# Fitting a helical minibinder to an S24 family peptidase

A tyrosine on one strand of the target offers a binder both an aromatic ring to lean on and a hydroxyl to hydrogen bond with. It belongs to an S24 family peptidase from Shewanella algae, and the sequence here may be just one domain. Our binder is an 84-residue helical miniprotein.

Target: MEKICLTEDQPLEWLISGNDSLKEFVTIPGLELAASAGDGSYVISEDESQGIKVTKHWLHEKGLCQKSLVMIKTVGDSMLPTIPEGASIIVDTTDKLYQREGVYAIRNGEELCVKRLRYDSFEQELNIISDNPLYPIRTVKSDKLVNVCVIGRVVKLLVDI

Starting binder: HSRRSAERLRAMAATLKRLARDDPAAFRQQADSVADRAIEILEEDGSEEVEALAWRLSRLFVLYGPIAERLQRAAQRVEERRRQ

Predicted complex (target, then binder):
């Protein structure tokens, strides 16, 4: 997959104008999830009015494609101190390769969770880690790797004070 | 025509949003077939408008990773063909 939407296909005029196109904003849509009785969460809104604007410069710097990014509000304290309660996260939904250690949005059943994923290639085990040490680490072994659904890698944290 | 393809994708997205709220079981039952149909439309009409709608549709499947991934990969292939 291409890393960014602003790659080698940039028009010559942005080169001449000194990156003026990188000062432009794009909207990362906010997803609204609703819990259904017994069935977990579902996306009930992807309205861009519930999103956040980021600069094309930031996308270019991070090698991100705006088309794959979504903003989701987190619940709970399992990732303290890394993610404060009530924070929102921007997730790259095309970056799901947990062999790269990182913070990921994953689906547990039909609920969204945010965890640190660390893959041990020697043991062929996935460690699902809550950064809050009050929560246990879950290890998923190779012969019992359940179909852990990775939604995507968390690339930005947004906190209201 | 791109207009017709776009109208089909918008109707599919509207239907899926309604199902997610009102009948989640139907949403789950239809998810794969809707994704498959969206991919067919996208492969037949790879315009920028249709591709953008396919990306929008993929966000409705965010909790269904394999389905979202198939649609995203199709959109990426179409974009790459347009650039060549």
């Amino acid at each position: 997959m291409e890393k960014i939407c602003l790659t080698e296909d940039q028009p010559l005029e942005w080169l001449i104008s000194g990156n003026d196109s990188l000062k432009e904003f794009v909207t990362i849509p906010g997803l609204e999830l609703a819990a259904s009785a017994g069935d977990g969460s579902y996306v009930i809104s992807e309205d861009e009015s519930q999103g956040i604007k980021v600069t094309k410069h930031w996308l270019h710097e991070k090698g991100l494609c705006q088309k794959s990014l979504v903003m989701i509000k987190t619940v709970g304290d399992s990732m303290l101190p890394t993610i404060p309660e009530g924070a929102s996260i921007i997730v790259d939904t095309t970056d799901k390769l947990y062999q790269r250690e990182g913070v990921y949005a994953i689906r547990n059943g039909e609920e969204l969770c945010v965890k640190r994923l660390r893959y041990d290639s020697f043991e062929q085990e996935l460690n699902i880690i809550s950064d809050n040490p009050l929560y246990p680490i879950r290890t998923v072994k190779s012969d019992k790797l359940v179909n852990v659904c990775v939604i995507g890698r968390v690339v930005k944290l947004l906190v209201d004070i | 025509h791109s207009r017709r393809s776009a109208e089909r994708l918008r109707a599919m997205a509207a239907t899926l949003k309604r199902l997610a709220r009102d009948d989640p079981a139907a949403f789950r039952q239809q998810a794969d077939s809707v994704a498959d149909r969206a991919i067919e439309i996208l492969e037949e009409d790879g315009s920028e408008e249709v591709e953008a709608l396919a990306w929008r549709l993929s966000r409705l499947f965010v909790l269904y990773g394999p389905i979202a991934e198939r649609l995203q990969r199709a959109a990426q292939r179409v974009e790459e063909r347009r650039r060549q």

All structures and outcomes here are computed, with a prediction model's interface score standing in for an experiment. Each mutant is built on and compared with the best design so far, called the reference. Substitutions are always in the binder.

## 1. R21V + V62I

Arg21, in helix 1, has no steady partner, while Val62, in the loop after helix 3, rests on the target's Leu31. Predicted binding is about the same. Val21 meets the target's Ile44, Ile62 adds Ile151, and binder Glu69 pairs with target Lys96, yet these contacts bring no net gain. The starting design remains the reference.

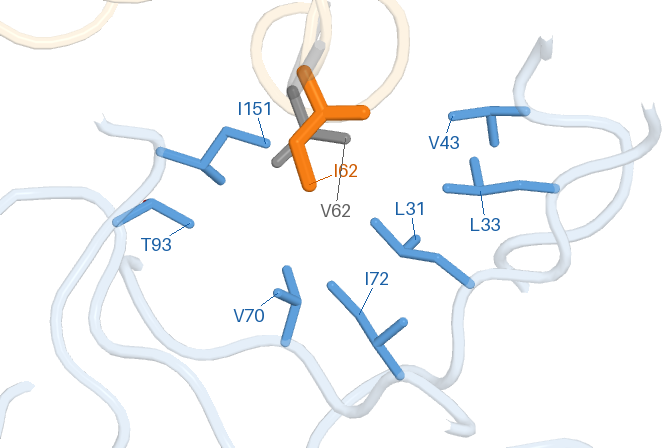
V62I near target Leu31 and Ile151, with the old side chain gray, the new one orange and target residues blue. Here and below, any dashes link polar atoms that lie close in one sampled model; only those that persist from model to model count as bonds in the text.

## 2. S2T

Ser2, at the start of helix 1, makes no lasting contact with the target. The score is essentially unmoved, and the substitution is dropped. Threonine also stays clear of the interface, so its extra methyl probably has little to act on.

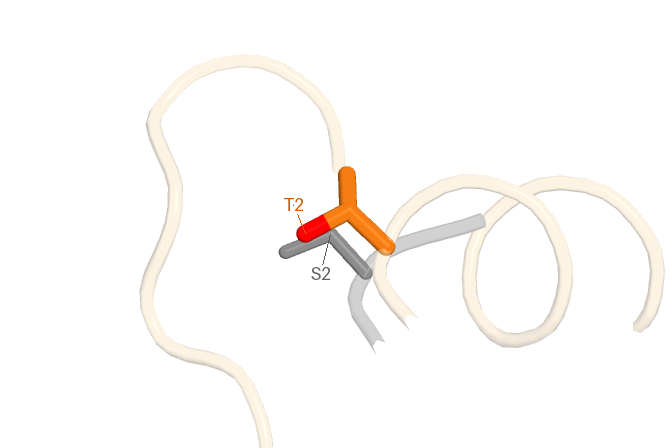
S2T, with no target residue near enough to draw.

## 3. E79D + R83K

In helix 4, Glu79 forms a salt bridge with the target's Lys67, and Arg83 grazes its Glu2. This mutant is expected to bind much like the reference, which stays. Asp79 keeps the bridge, Lys83 finds no steady partner, and binder Arg28 loses its bridge to target Asp39. Both substitutions preserve charge, which may explain the tolerance.

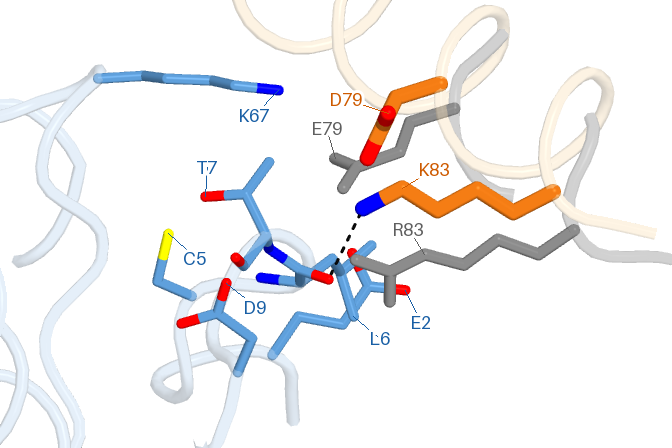
E79D + R83K with target residues including Lys67 and Glu2.

## 4. L63M

Leu63, in the loop, lies against the target's Ser41 and Leu112 and makes a backbone hydrogen bond to Arg107. The mutant is predicted to bind more tightly and becomes the reference.

Met63 keeps those interactions and also packs against the target's Arg107 and Glu111, while binder Ala20 meets target Tyr42. Methionine is longer and more flexible than leucine, which likely lets it settle along the greasy stems of these charged side chains.

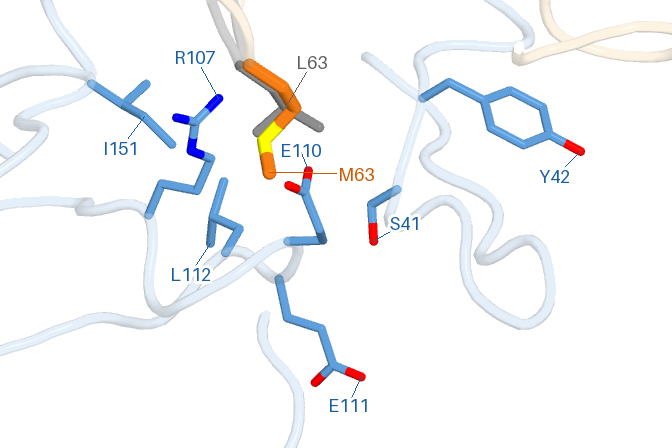
L63M among target Ser41, Arg107, Glu111 and Leu112.

## 5. E80D

Glu80 sits late in helix 4 without a regular partner on the target. Shortening it leaves predicted binding level, so Glu80 stays. Aspartate carries the same charge and is equally unengaged.

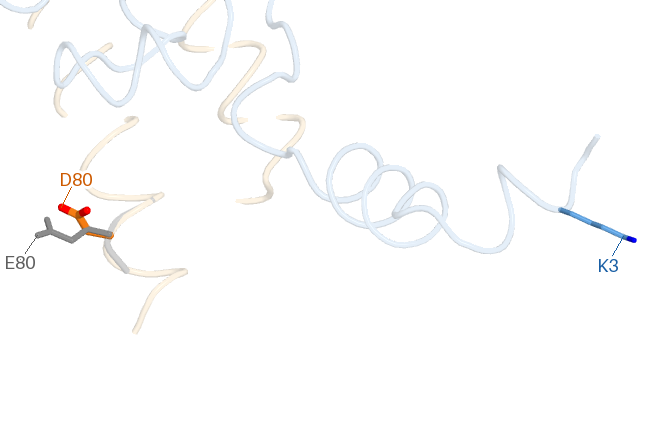
E80D near target Lys3.

## 6. Q72S

Gln72 reaches from helix 4 to hydrogen bond with the target's Thr93. The mutant is expected to be a weaker binder and is set aside. Ser72 only brushes the target's Thr94, and the bond is gone. Serine is polar too, but apparently too short to span the gap.

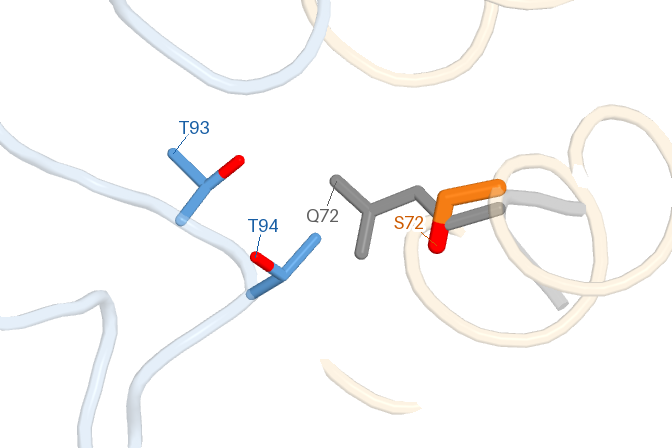
Q72S beside target Thr93 and Thr94.

## 7. R56L

Arg56, in helix 3, forms a salt bridge with the target's Glu46. By the score, the mutant ties with the reference and does not replace it. Leu56 hardly reaches Glu46, and binder Lys17 loses its own bridge there, but binder Arg59 takes over. That replacement charge may cushion the loss.

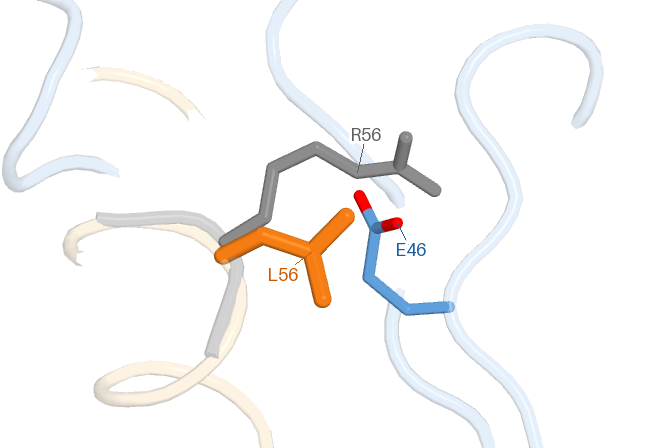
R56L next to target Glu46.

## 8. K17E + R56Y

Lys17 in helix 1 and Arg56 in helix 3 both pair with the target's Glu46. Together the substitutions are inferior by the score, and neither is kept.

Glu17 lies against the target's Ser45, Tyr56 packs on Glu46, and binder Ala20 leaves Tyr42. Although binder Arg59 again pairs with Glu46, removing both positive charges and adding a negative one plausibly suits this acidic spot poorly. The separate effects cannot be untangled.

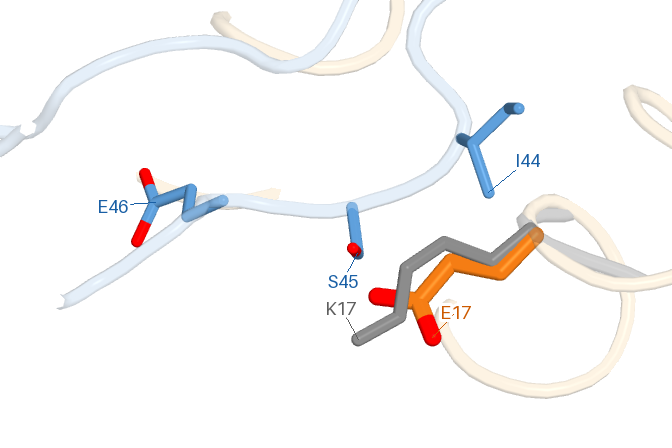
K17E beside target Ile44, Ser45 and Glu46.

## 9. R59I + Q76E

Arg59 in helix 3 lies across the target's Pro29, Leu31 and Val70, while Gln76 in helix 4 skims Thr94. The pair is predicted to bind more weakly, so the reference holds.

Ile59 retains Leu31 and Val70 but misses Pro29, and Glu76 has no steady contact. Some contacts form elsewhere, but binder Val62 leaves target Leu31 and the bridge from binder Glu79 to target Lys67 breaks. A short, branched residue may fit poorly at 59, though Q76E could also be responsible.

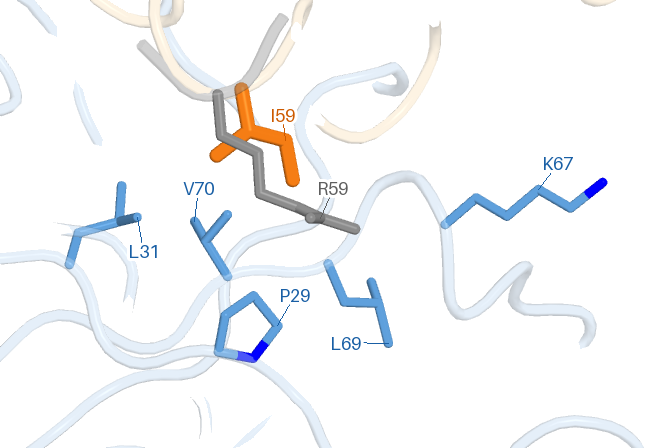
R59I with target Pro29, Leu31 and Val70.

## 10. E79D

The substitution at Glu79, partner of the target's Lys67, now appears alone. No real shift in affinity is predicted, and Glu79 is retained. This time the shorter aspartate scarcely touches Lys67, suggesting that this bridge contributes little.

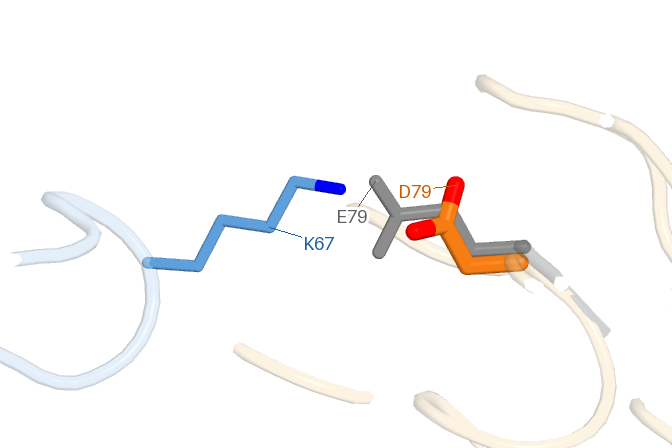
E79D opposite target Lys67.

## 11. R56M + M63H

Arg56 pairs with the target's Glu46, and Met63 nestles among its Ser41, Arg107, Glu111 and Leu112. The mutant is expected to be a far weaker binder and is discarded.

The model cannot place it reliably, so there are no new contacts to read. Since leucine is tolerated at 56, suspicion falls on the rigid, polar histidine at 63, but neither substitution is tested alone.

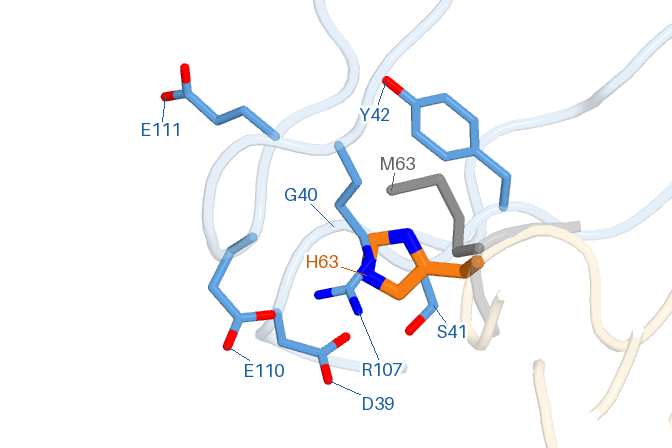
M63H with target residues including Ser41, Arg107 and Glu111.

## 12. R28I + E80W

Arg28 in helix 2 bridges to the target's Asp39, whereas Glu80 has no stable contact. The result is comparable by the score, leaving the reference in place. Ile28 packs against the target's Tyr42, perhaps making up for the lost charge pair. Even a bulky tryptophan finds nothing to hold at 80.

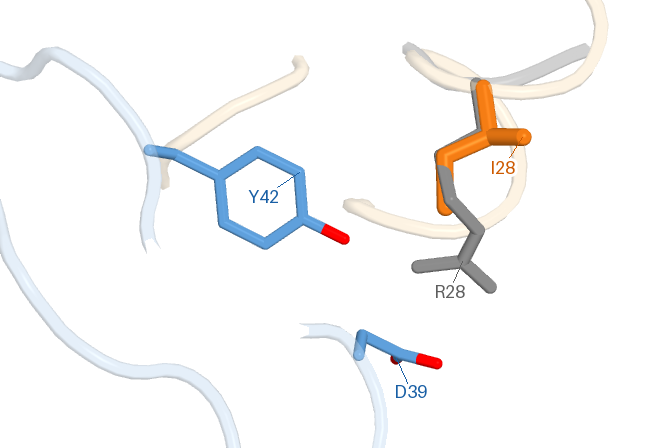
R28I near target Asp39 and Tyr42.

## 13. R59K + G65P

Arg59 covers the target's Pro29, Leu31 and Val70, and Gly65, at the start of helix 4, only just touches Lys96. This mutant is superior by the score and takes over as the reference.

Lys59 keeps Pro29 and Val70 and hydrogen bonds to the backbone of target Lys67. Pro65 packs against the target's Cys149, Val150 and Ile151, and binder Lys17 settles onto target Ile44 and Glu46. Proline supplies a nonpolar ring where glycine has no side chain, and may also stiffen the start of the helix. This mutant alone cannot apportion the credit.

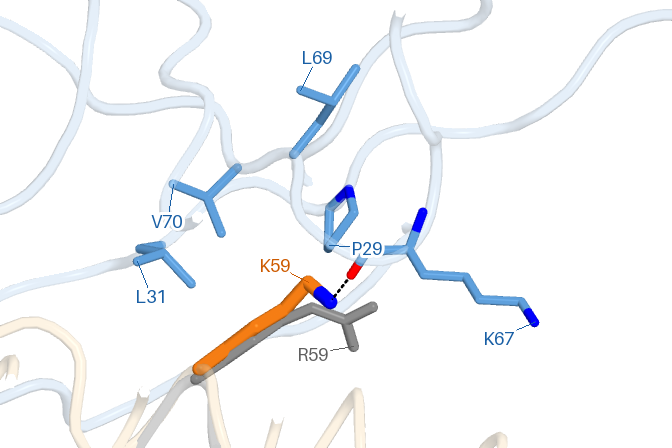
R59K with target Pro29, Lys67 and Val70.

## 14. K59R

Lys59, touching the target's Pro29, Val70 and Lys67 backbone, reverts to arginine while Pro65 remains. Predicted binding barely changes, and the reference keeps lysine. Arginine makes the same contacts, so either long, basic residue seems to serve. This points to G65P as the source of the preceding gain.

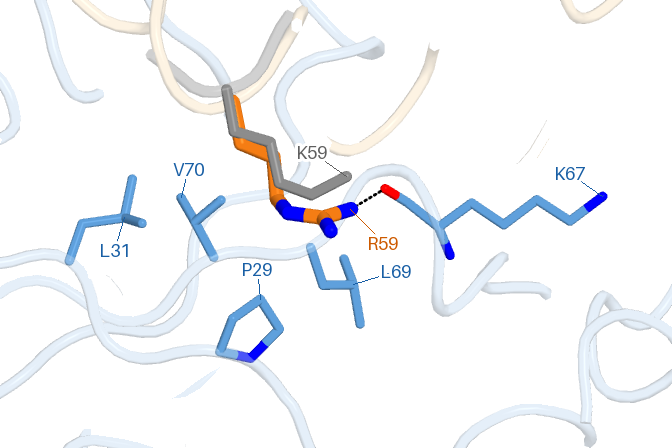
K59R against target Pro29, Lys67 and Val70.

## 15. K59R + Y64Q

The same reversion is joined by a substitution at loop residue Tyr64, which packs against and hydrogen bonds to the target's Tyr42. The mutant is expected to bind about equally well and is not adopted. Arg59 again preserves its contacts, while Gln64 only grazes the target's Ser41, Tyr42 and Arg107. The tyrosine pairing therefore looks dispensable.

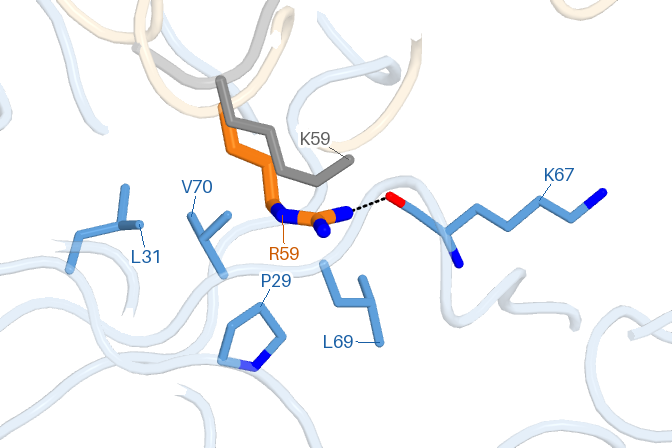
K59R near target Pro29, Leu31, Lys67 and Val70.

## The resulting design

The best design is mutant 13, carrying R59K + L63M + G65P. It is predicted to bind far more tightly than the starting design, with a confidently modelled interface.

Final binder: HSRRSAERLRAMAATLKRLARDDPAAFRQQADSVADRAIEILEEDGSEEVEALAWRLSKLFVMYPPIAERLQRAAQRVEERRRQ

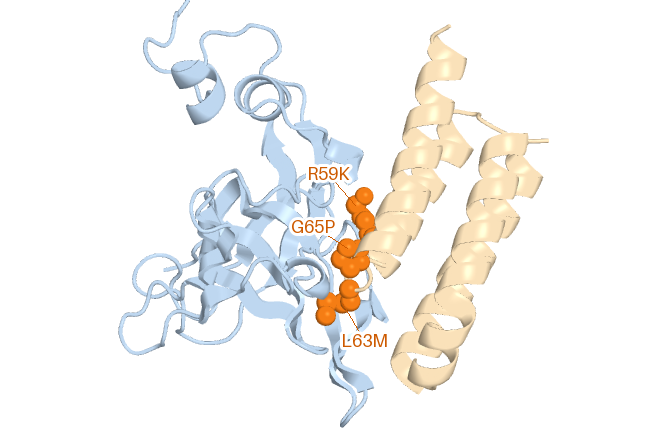
The final complex, with the target pale blue, the binder pale orange and side chains that differ from the start as orange spheres.

## What this target wants

The predictions favor close packing around the binder's loop: a flexible, nonpolar methionine at 63 beside the target's Arg107, Glu111 and Leu112, and proline at 65 against its Cys149 to Ile151. They also favor glutamine's reach from 72 to target Thr93. Lysine or arginine suits 59, and some positive charge near target Glu46 appears useful.

Binder Pro24, Phe27 and Trp55 add packing but go untested. Positions 2, 28, 64, 79 and 80 tolerate the substitutions tried. The predictions argue against serine at 72 and, with less certainty because each comes with a second substitution, histidine at 63, isoleucine at 59 and an acid at 17.